Researcher: The target is an immunity repressor, or possibly one domain of it: MHDENADRFALISGELLLRLMKCPDRGGQKHTVRTLAEAAGLGRSTISKMTRDKSVRPLTATQASSMARAVGVPRKAIFTHILSVSADTDEEE

The starting antibody Fv, numbered sequentially along each chain, is: VH: DVHLQESGPGLVKPSQSLSLTCYVTGYSLDDFIQWTWIRQFPGNKLEWMGYIMPFNFTYYNPSLKNRISITRDTSKNQFFLKLNSVTAEDTASYYCAAISNDTSPSMLYWGQGTTLTVSS VL: QIVLTQSPAIMSASPGEKVTLTCSASSTGNFALVYWYQQKPGSSPKLWIYSHFTPASGVPARFSGSGSGTSYSLTISSLEAEDGASYFCHQRLNGWITFGGGTKLEIK

Predicted complex (target, then binder):
Amino acid sequence: MHDENADRFALISGELLLRLMKCPDRGGQKHTVRTLAEAAGLGRSTISKMTRDKSVRPLTATQASSMARAVGVPRKAIFTHILSVSADTDEEE
Amino acid sequence: DVHLQESGPGLVKPSQSLSLTCYVTGYSLDDFIQWTWIRQFPGNKLEWMGYIMPFNFTYYNPSLKNRISITRDTSKNQFFLKLNSVTAEDTASYYCAAISNDTSPSMLYWGQGTTLTVSS
Amino acid sequence: QIVLTQSPAIMSASPGEKVTLTCSASSTGNFALVYWYQQKPGSSPKLWIYSHFTPASGVPARFSGSGSGTSYSLTISSLEAEDGASYFCHQRLNGWITFGGGTKLEIK
Repeated sequence: MHDENADRFALISGELLLRLMKCPDRGGQKHTVRTLAEAAGLGRSTISKMTRDKSVRPLTATQASSMARAVGVPRKAIFTHILSVSADTDEEE
Repeated sequence: DVHLQESGPGLVKPSQSLSLTCYVTGYSLDDFIQWTWIRQFPGNKLEWMGYIMPFNFTYYNPSLKNRISITRDTSKNQFFLKLNSVTAEDTASYYCAAISNDTSPSMLYWGQGTTLTVSS
Repeated sequence: QIVLTQSPAIMSASPGEKVTLTCSASSTGNFALVYWYQQKPGSSPKLWIYSHFTPASGVPARFSGSGSGTSYSLTISSLEAEDGASYFCHQRLNGWITFGGGTKLEIK
């Protein structure tokens, strides 16, 4: 049985995210970094890094889905699914 | 199952445009998939050229941005590559490809490839 | 943007030898996005190793992946004649899709 809680998601493109924040698809709303962070349950620094294609810790399924919903697209439109890995990473920017 | 097949003229003269078609089965072009063009030069080097997604979102390799156009026709389930002002350096095998983001790993599905030669 | 550098460009080895192919990233990469592809002449690349370490379905047990930070490797523990091919590393990061230059593995 696959462990859904171990799945993580990485943003495909900060440029696409910025475009959708300004011109969301049907069902989404315009967002700033602050309002998208609030809608997705993430820190403003995390959203700002994502829009600039900086490394962030991959998102949980819930976080990725909340962000995608906020801009009116399915999760797979802006996130790629990655295997869960041990959380011991030094990836800070 | 996704199946991708390239079609094109095989030979193009310098300074003209190359045009390629990718025929897609197994997915709709309206699916949120990165509908991608990749080329492989003599000597085996691979270069990502760009992709198209729903909402007419295109994302191009900056080295090609002034010469490349990727478009689609959803009614035929086809997407297209146009590369303007070609030179001999554009001689390569051209692949269409799809990135499915719902699987782990995110799979890059390749077409069969078609060779395009730029020659006088 | 990330540049992937593979060395060597061409490698020759005999059946039974242990072979290690390398892929270096120009900056610290993401932890799960390095992929390896095998390509035989006349064919499209095939997924061989994903998420740094995991052989794809059907890949022989002699193949393994390793690495961290900016340095990644594909190892063949005991080379077989059928392993002659070009091997490419691939990464998706920061909106970019990047391939290494490839290593052509020739069987003596």

Modeller: Every structure and outcome here comes from computation, with nothing measured by experiment.

Researcher: Would ordering heavy-chain Phe55Met + Asn56Ser + Asp102Gln give me a better binder than I have now?

Modeller: No, a worse one is predicted. In the starting design, heavy-chain Phe55 in CDR-H2 rests against the target's Asp25 and Val73, and Asn56 beside it grazes the target's Arg19. Heavy-chain Asp102 in CDR-H3 forms a salt bridge with the target's Lys76. The variant has no reliable pose. Neutral glutamine cannot keep that charge pairing, a plausible cost, but the edits cannot be judged separately.

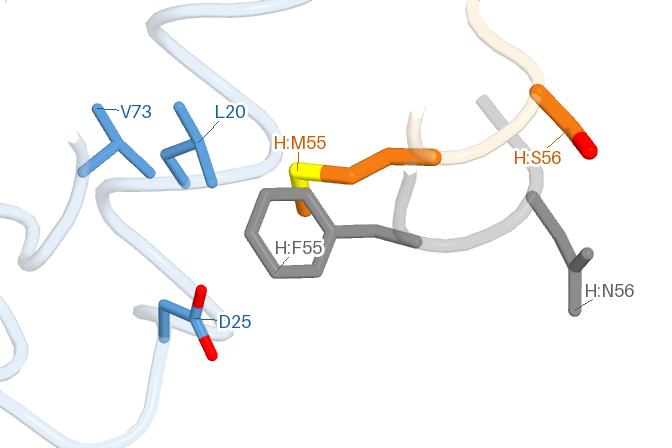
Heavy-chain Phe55Met + Asn56Ser near the target's Leu20, Asp25 and Val73, with old side chains gray, new ones orange and target residues blue. Dashes in these pictures mark polar contacts in a single prediction; only those that persist from model to model count as bonds in the text.

Researcher: Is the heavy-chain Phe57Glu variant worse at binding than the incumbent?

Modeller: Yes, it is predicted to be worse. This CDR-H2 ring lies against Leu16 and Arg19 on a target helix, and with glutamate the binder finds no convincing placement. An acid near arginine might look attractive, but the site probably needs a broad nonpolar face over the leucine and the arginine's carbon chain.

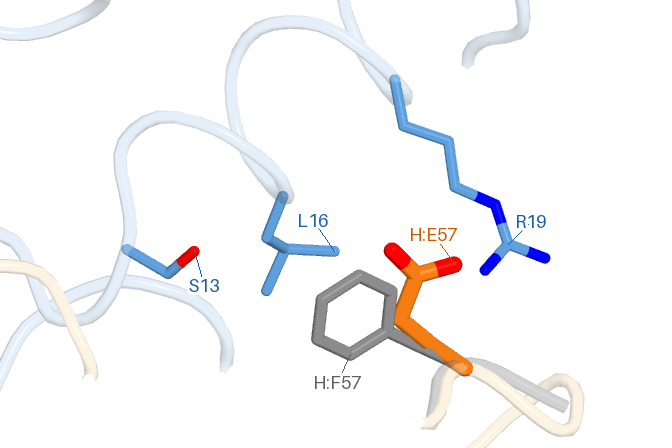
Heavy-chain Phe57Glu, laid onto the earlier pose, with the target's Ser13, Leu16 and Arg19.

Researcher: If heavy-chain Asn101Tyr were made, would it lose grip on the target?

Modeller: Yes, its predicted grip loosens. This CDR-H3 asparagine nestles among the target's Ile12, Lys76 and Thr80 and hydrogen bonds to the Lys76 backbone. The variant's pose is uncertain. I infer that the spot suits a compact polar amide, whose fit and bond a long ring cannot reproduce.

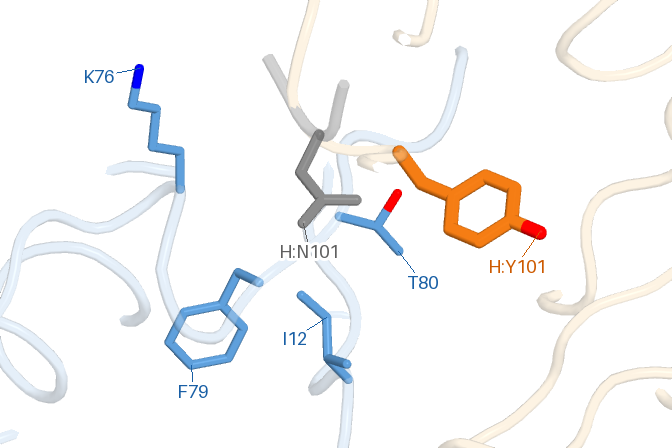
Heavy-chain Asn101Tyr with the target's Ile12, Lys76, Phe79 and Thr80.

Researcher: Would I get a better binder from heavy-chain Tyr51Gly + Asp102Tyr + light-chain Gly95Thr?

Modeller: No, the prediction is a worse binder, with no dependable pose. Heavy-chain Tyr51 only brushes the target's Ile12 and Ser13, but replacing heavy-chain Asp102 again removes the charge facing the target's Lys76. Light-chain Gly95 in CDR-L3 makes a backbone-to-backbone hydrogen bond with that same Ile12, and branched threonine may hinder so close an approach. Any of these could be responsible.

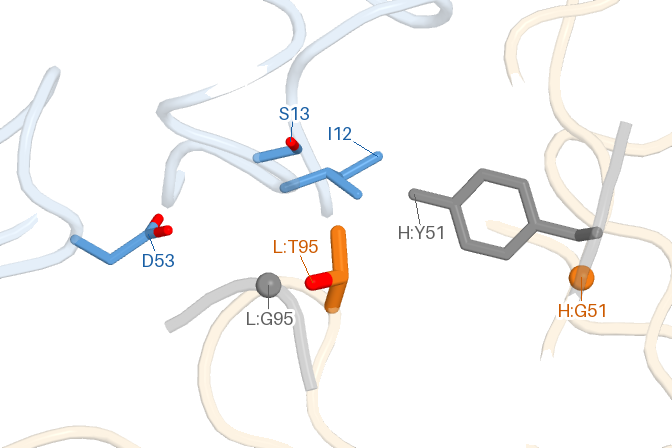
Light-chain Gly95Thr + heavy-chain Tyr51Gly with the target's Ile12, Ser13 and Asp53.

Researcher: Does heavy-chain Phe32Leu + light-chain Phe31Trp + Ser51His bind worse than the incumbent?

Modeller: Yes, worse in the model. Heavy-chain Phe32 in CDR-H1 covers the target's Pro74, Lys76 and Ala77, while light-chain Phe31 in CDR-L1 meets the target's Pro58 and Ile82. Light-chain Ser51 just reaches the target's Leu83. The variant cannot be placed with confidence. Shrinking one fitted side chain and enlarging another could spoil both nonpolar patches.

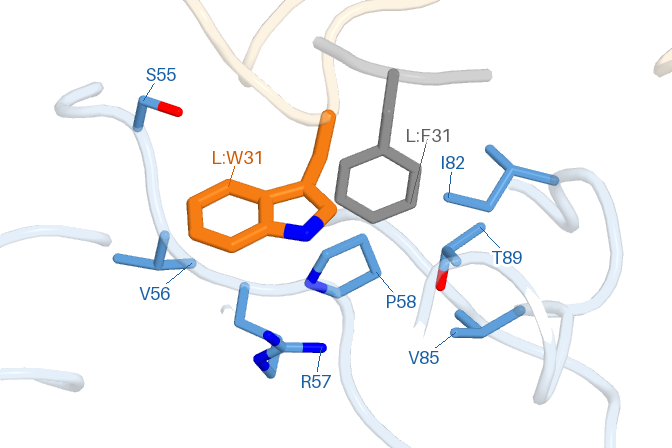
Light-chain Phe31Trp with target residues including Val56, Pro58, Ile82 and Val85.

Researcher: Would heavy-chain Asn101Val + light-chain Gly29Met + Gly95Asp loosen the grip?

Modeller: Yes, a looser grip is expected, and no clear pose emerges. Valine at heavy-chain 101 lacks the amide that bonds to the target's Lys76 backbone. Aspartate at light-chain 95 adds bulk and charge where the backbone meets the target's Ile12. Light-chain Gly29 in CDR-L1 has no lasting target contact to lose. No edit can be singled out, and the starting design remains the incumbent.

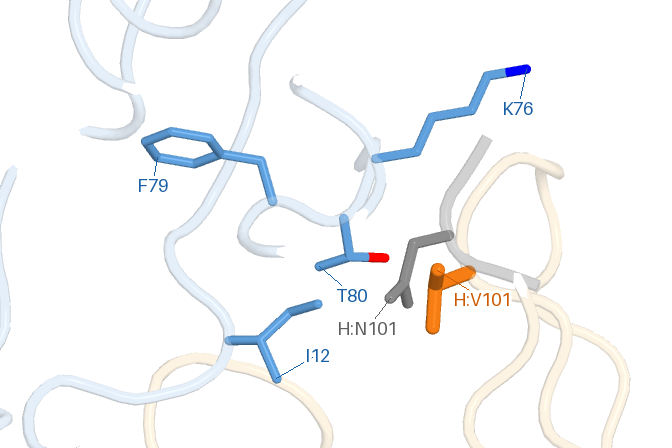
Heavy-chain Asn101Val with the target's Ile12, Lys76, Phe79 and Thr80.

Researcher: Would ordering heavy-chain Ser104Pro get me a better binder?

Modeller: No, an equivalent one is predicted, so the incumbent stays. This CDR-H3 serine touches the target's His81 and Leu83, whereas proline keeps no consistent contact. Those contacts seem to add little in this particular design.

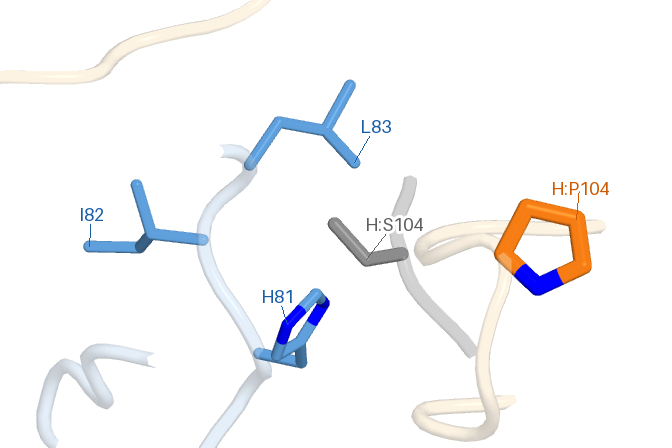
Heavy-chain Ser104Pro with the target's His81, Ile82 and Leu83.

Researcher: Is light-chain Asn94Gly worse at binding than the incumbent?

Modeller: No, it is predicted to be better and becomes the incumbent. The CDR-L3 asparagine skims the target's Ile12, Asp53, Lys54 and Ser55. Glycine's light contacts are with target residues Leu11, Ile12, Ser13 and Asp53, and heavy-chain Phe57 gains packing against the target's Glu15. Removing the side chain may let the loop settle closer to the stretch around the target's Ile12.

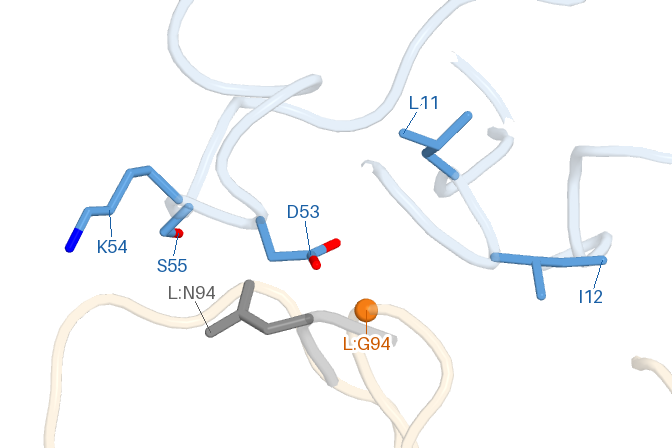
Light-chain Asn94Gly with the target's Leu11, Ile12, Asp53, Lys54 and Ser55.

Researcher: If heavy-chain Ile33Gln + Phe55Leu + light-chain Asn30Arg were made, would it lose grip?

Modeller: No, its modelled grip tightens, and all these edits join the incumbent. Heavy-chain 33 in CDR-H1 goes from no regular contact to grazing the target's Lys76. Heavy-chain Leu55 still packs against the target's Asp25 but gives up Val73 and a backbone hydrogen bond to Arg19. Light-chain 30 loses its faint touch on the target's Ser55.

Elsewhere, heavy-chain Asp31 gains a salt bridge with the target's Lys76, and light-chain Phe31 gains packing on the target's Ile82. Hydrogen bonds disappear between heavy-chain Ser106 and the target's His81 backbone, and between light-chain Arg92 and the target's Thr80. The new charge pair may outweigh the losses, though no single edit can take the credit.

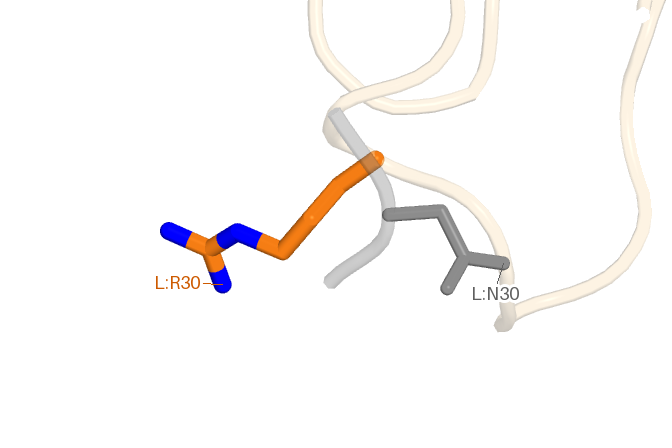
Light-chain Asn30Arg, with the old binder laid onto the new pose and no target residue near enough to draw.

Researcher: Would heavy-chain Met53Phe + Thr103Ala + light-chain Phe31Pro give me a better binder?

Modeller: No, a worse one is expected. The pose shifts, and heavy-chain 53 in CDR-H2 trades the target's Ala77 for Leu16. Heavy-chain 103 brushes the target's His81 either way. Proline at light-chain 31 abandons the target's Pro58 and Ile82. Uncovering that nonpolar patch is a likely cost, but the shift could matter too.

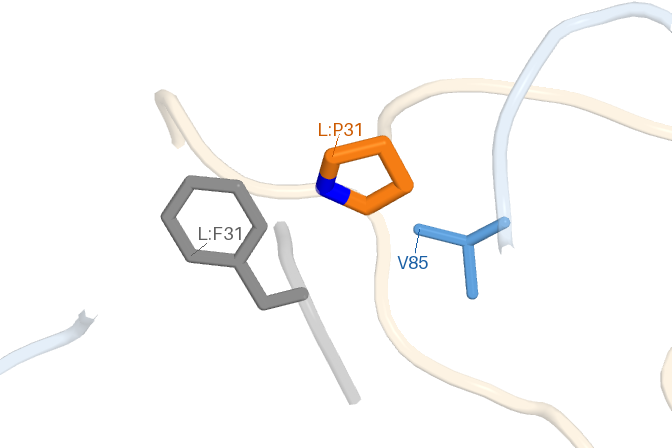
Light-chain Phe31Pro near the target's Val85, with the old binder laid onto the new pose.

Researcher: Is heavy-chain Met53Leu alone worse at binding than the incumbent?

Modeller: Yes, worse by prediction. Methionine sits against the target's Ala77, while leucine only skims Ala77 and Leu16, and the pose moves again. Heavy-chain Gln34 and Tyr51 gain packing on the target's Ile12, and heavy-chain Ser106 regains its bond to the target's His81. However, the target's Lys76 loses its salt bridge with heavy-chain Asp31 and its packing with heavy-chain Asn101 and Asp102. A slender, flexible methionine seems to seat the binder in a way that branched or ringed side chains do not.

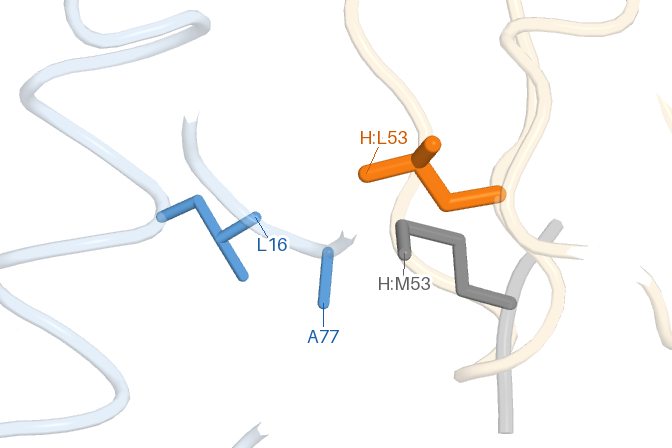
Heavy-chain Met53Leu with the target's Leu16 and Ala77.

Researcher: Would heavy-chain Thr103Gly + Ser104Pro + light-chain Ala32Gly lose grip on the target?

Modeller: Yes, the computed grip loosens. Heavy-chain 103 loses its slight contact with the target's His81, and heavy-chain 104 goes from packing against that histidine to grazing it. Heavy-chain Ser106 also loses its hydrogen bond to the target's Thr80. Light-chain 32 makes no stable contact in either form. Glycine beside proline may reshape CDR-H3 where it follows this target strand.

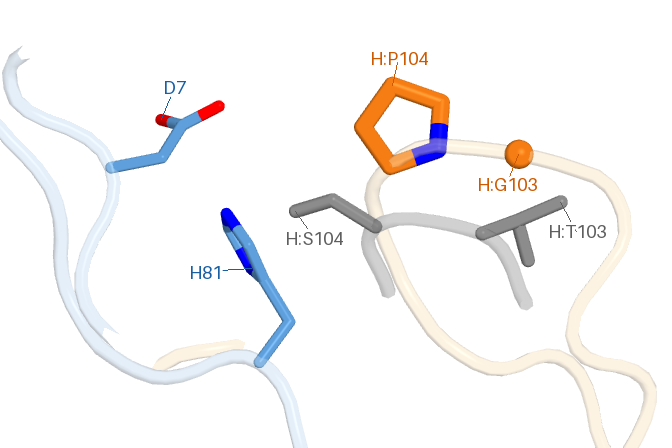
Heavy-chain Thr103Gly + Ser104Pro with the target's Asp7 and His81.

Researcher: Would ordering heavy-chain Leu55His give me a better binder?

Modeller: No, it is predicted to bind worse. Histidine keeps leucine's packing against the target's Asp25 and even adds a hydrogen bond to it, so the contacts don't explain the result. An extra hydrogen bond need not be a net gain, since both partners must give up bonds to water.

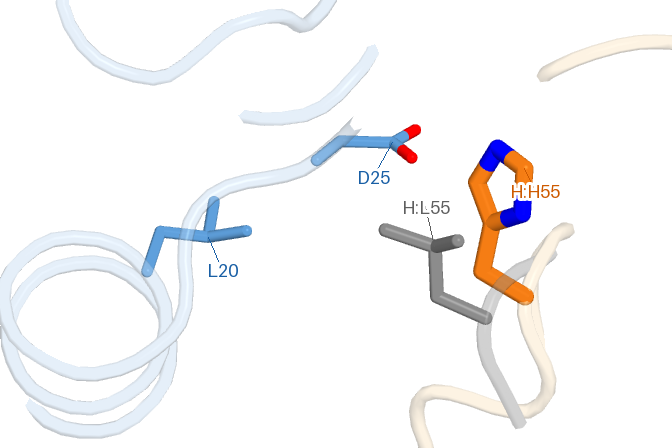
Heavy-chain Leu55His with the target's Leu20 and Asp25.

Researcher: Is light-chain Gly29Ile worse at binding than the incumbent?

Modeller: No, it is predicted to be far better and becomes the incumbent. Neither residue holds a contact with the target, but the neighbours gain some. Light-chain Arg30 forms a salt bridge with the target's Asp53, and light-chain Phe31 reaches the target's Ala10. Heavy-chain Asn101 also packs against the target's Phe79. Isoleucine may steady CDR-L1 in a shape that presents those neighbours well. The earlier methionine here came with other edits, so it cannot show whether bulk alone would do.

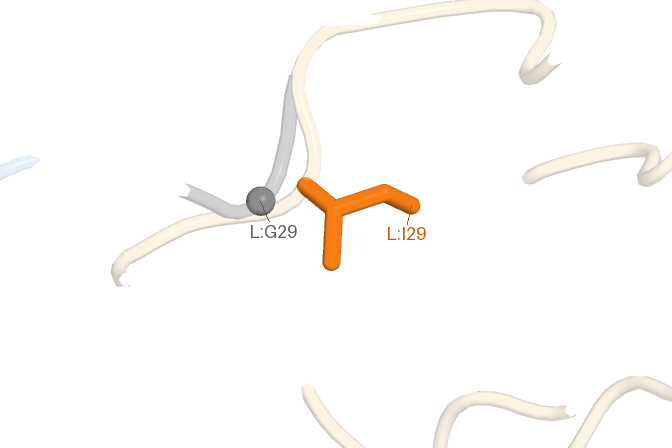
Light-chain Gly29Ile, with no target residue close enough to draw.

Researcher: If heavy-chain Thr103Gly were made alone, would it lose grip?

Modeller: Yes, it loosens in the prediction. The threonine's backbone now hydrogen bonds to the target's His81, and glycine loses that contact. The target's Lys76 also loses packing with heavy-chain Phe32 and Asn101, along with its backbone bond to the latter. Glycine has the same backbone groups, so threonine probably helps by holding the loop in shape.

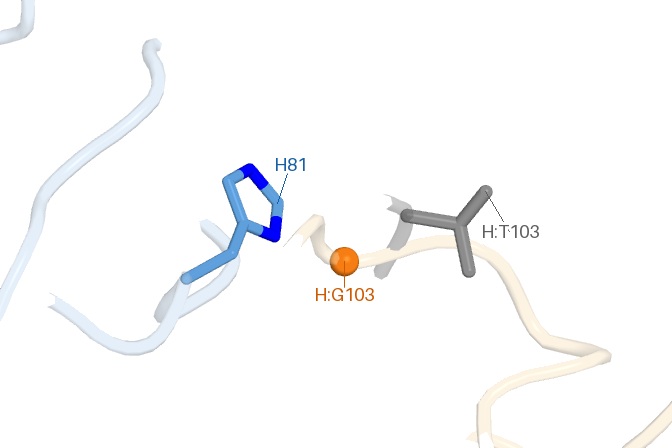
Heavy-chain Thr103Gly with the target's His81.

Researcher: Would heavy-chain Ser104Pro give me a better binder on this incumbent?

Modeller: No, this time a worse one is predicted. Serine's contact with the target's His81 goes, as does the hydrogen bond from heavy-chain Asn101 to the target's Thr80. New packing of that asparagine on the target's Ile12, and of light-chain Thr54 on the target's Leu83, apparently fails to compensate. The edit was neutral in the starting design, so proline's cost seems to depend on how the surrounding loop sits.

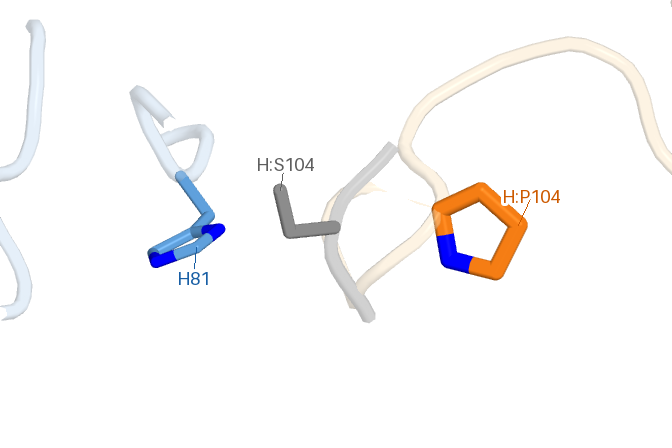
Heavy-chain Ser104Pro with the target's His81.

Researcher: Is heavy-chain Gln34Tyr worse at binding than the incumbent?

Modeller: No, they are comparable in the model, and the incumbent stays. This CDR-H1 glutamine just brushes the target's Ile12, while tyrosine packs against it and hydrogen bonds to the target's Ala77 backbone. Heavy-chain Asn101 loses its contact with the target's Phe79, which may cancel the gain.

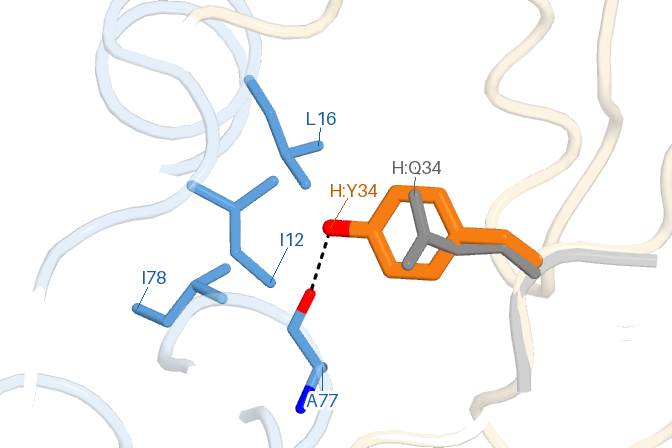
Heavy-chain Gln34Tyr with the target's Ile12, Leu16, Ala77 and Ile78.

Researcher: Which design comes out best overall?

Modeller: The one carrying heavy-chain Ile33Gln + Phe55Leu + light-chain Gly29Ile + Asn30Arg + Asn94Gly. It is predicted to bind far better than the start, with moderate confidence in its interface. Its sequence is: VH: DVHLQESGPGLVKPSQSLSLTCYVTGYSLDDFQQWTWIRQFPGNKLEWMGYIMPLNFTYYNPSLKNRISITRDTSKNQFFLKLNSVTAEDTASYYCAAISNDTSPSMLYWGQGTTLTVSS VL: QIVLTQSPAIMSASPGEKVTLTCSASSTIRFALVYWYQQKPGSSPKLWIYSHFTPASGVPARFSGSGSGTSYSLTISSLEAEDGASYFCHQRLGGWITFGGGTKLEIK

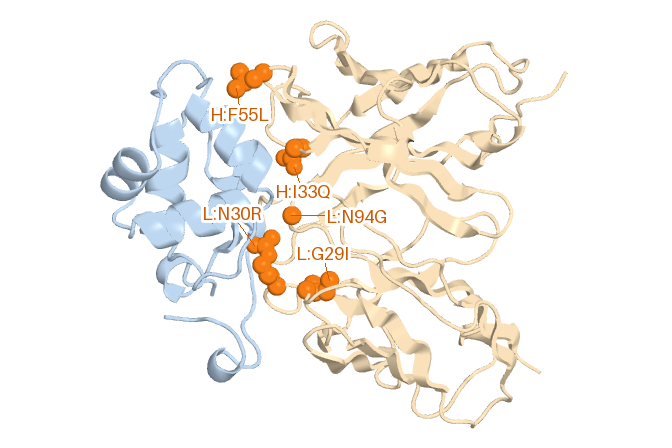
The final complex, with the target pale blue, the binder pale orange and side chains that differ from the start as orange spheres.

Researcher: What does this target want from a binder?

Modeller: The predictions favor surrounding the target's Lys76 with acids at heavy-chain 31 and 102, an aromatic ring at heavy-chain 32, and a compact asparagine at heavy-chain 101 that bonds to its backbone. Heavy-chain Thr103 and Ser104 keep CDR-H3 against the target's His81.

They also favor fitted nonpolar side chains: heavy-chain Met53 on the target's Ala77, heavy-chain Phe57 on the target's Leu16 and Arg19, and light-chain Phe31 and Leu33 on the target's Ile82. Glycines at light-chain 94 and 95 both end up bonding backbone to backbone with the target's Ile12. Isoleucine at light-chain 29 appears to work indirectly, helping light-chain Arg30 pair with the target's Asp53.

On the heavy chain, the predictions argue against leucine at 53, histidine at 55, glutamate at 57, tyrosine at 101, glycine at 103 and, in the improved design, proline at 104. New contacts elsewhere tend not to pay when the hold on the target's Lys76 or Thr80 and His81 suffers, unless Lys76 itself gains a partner.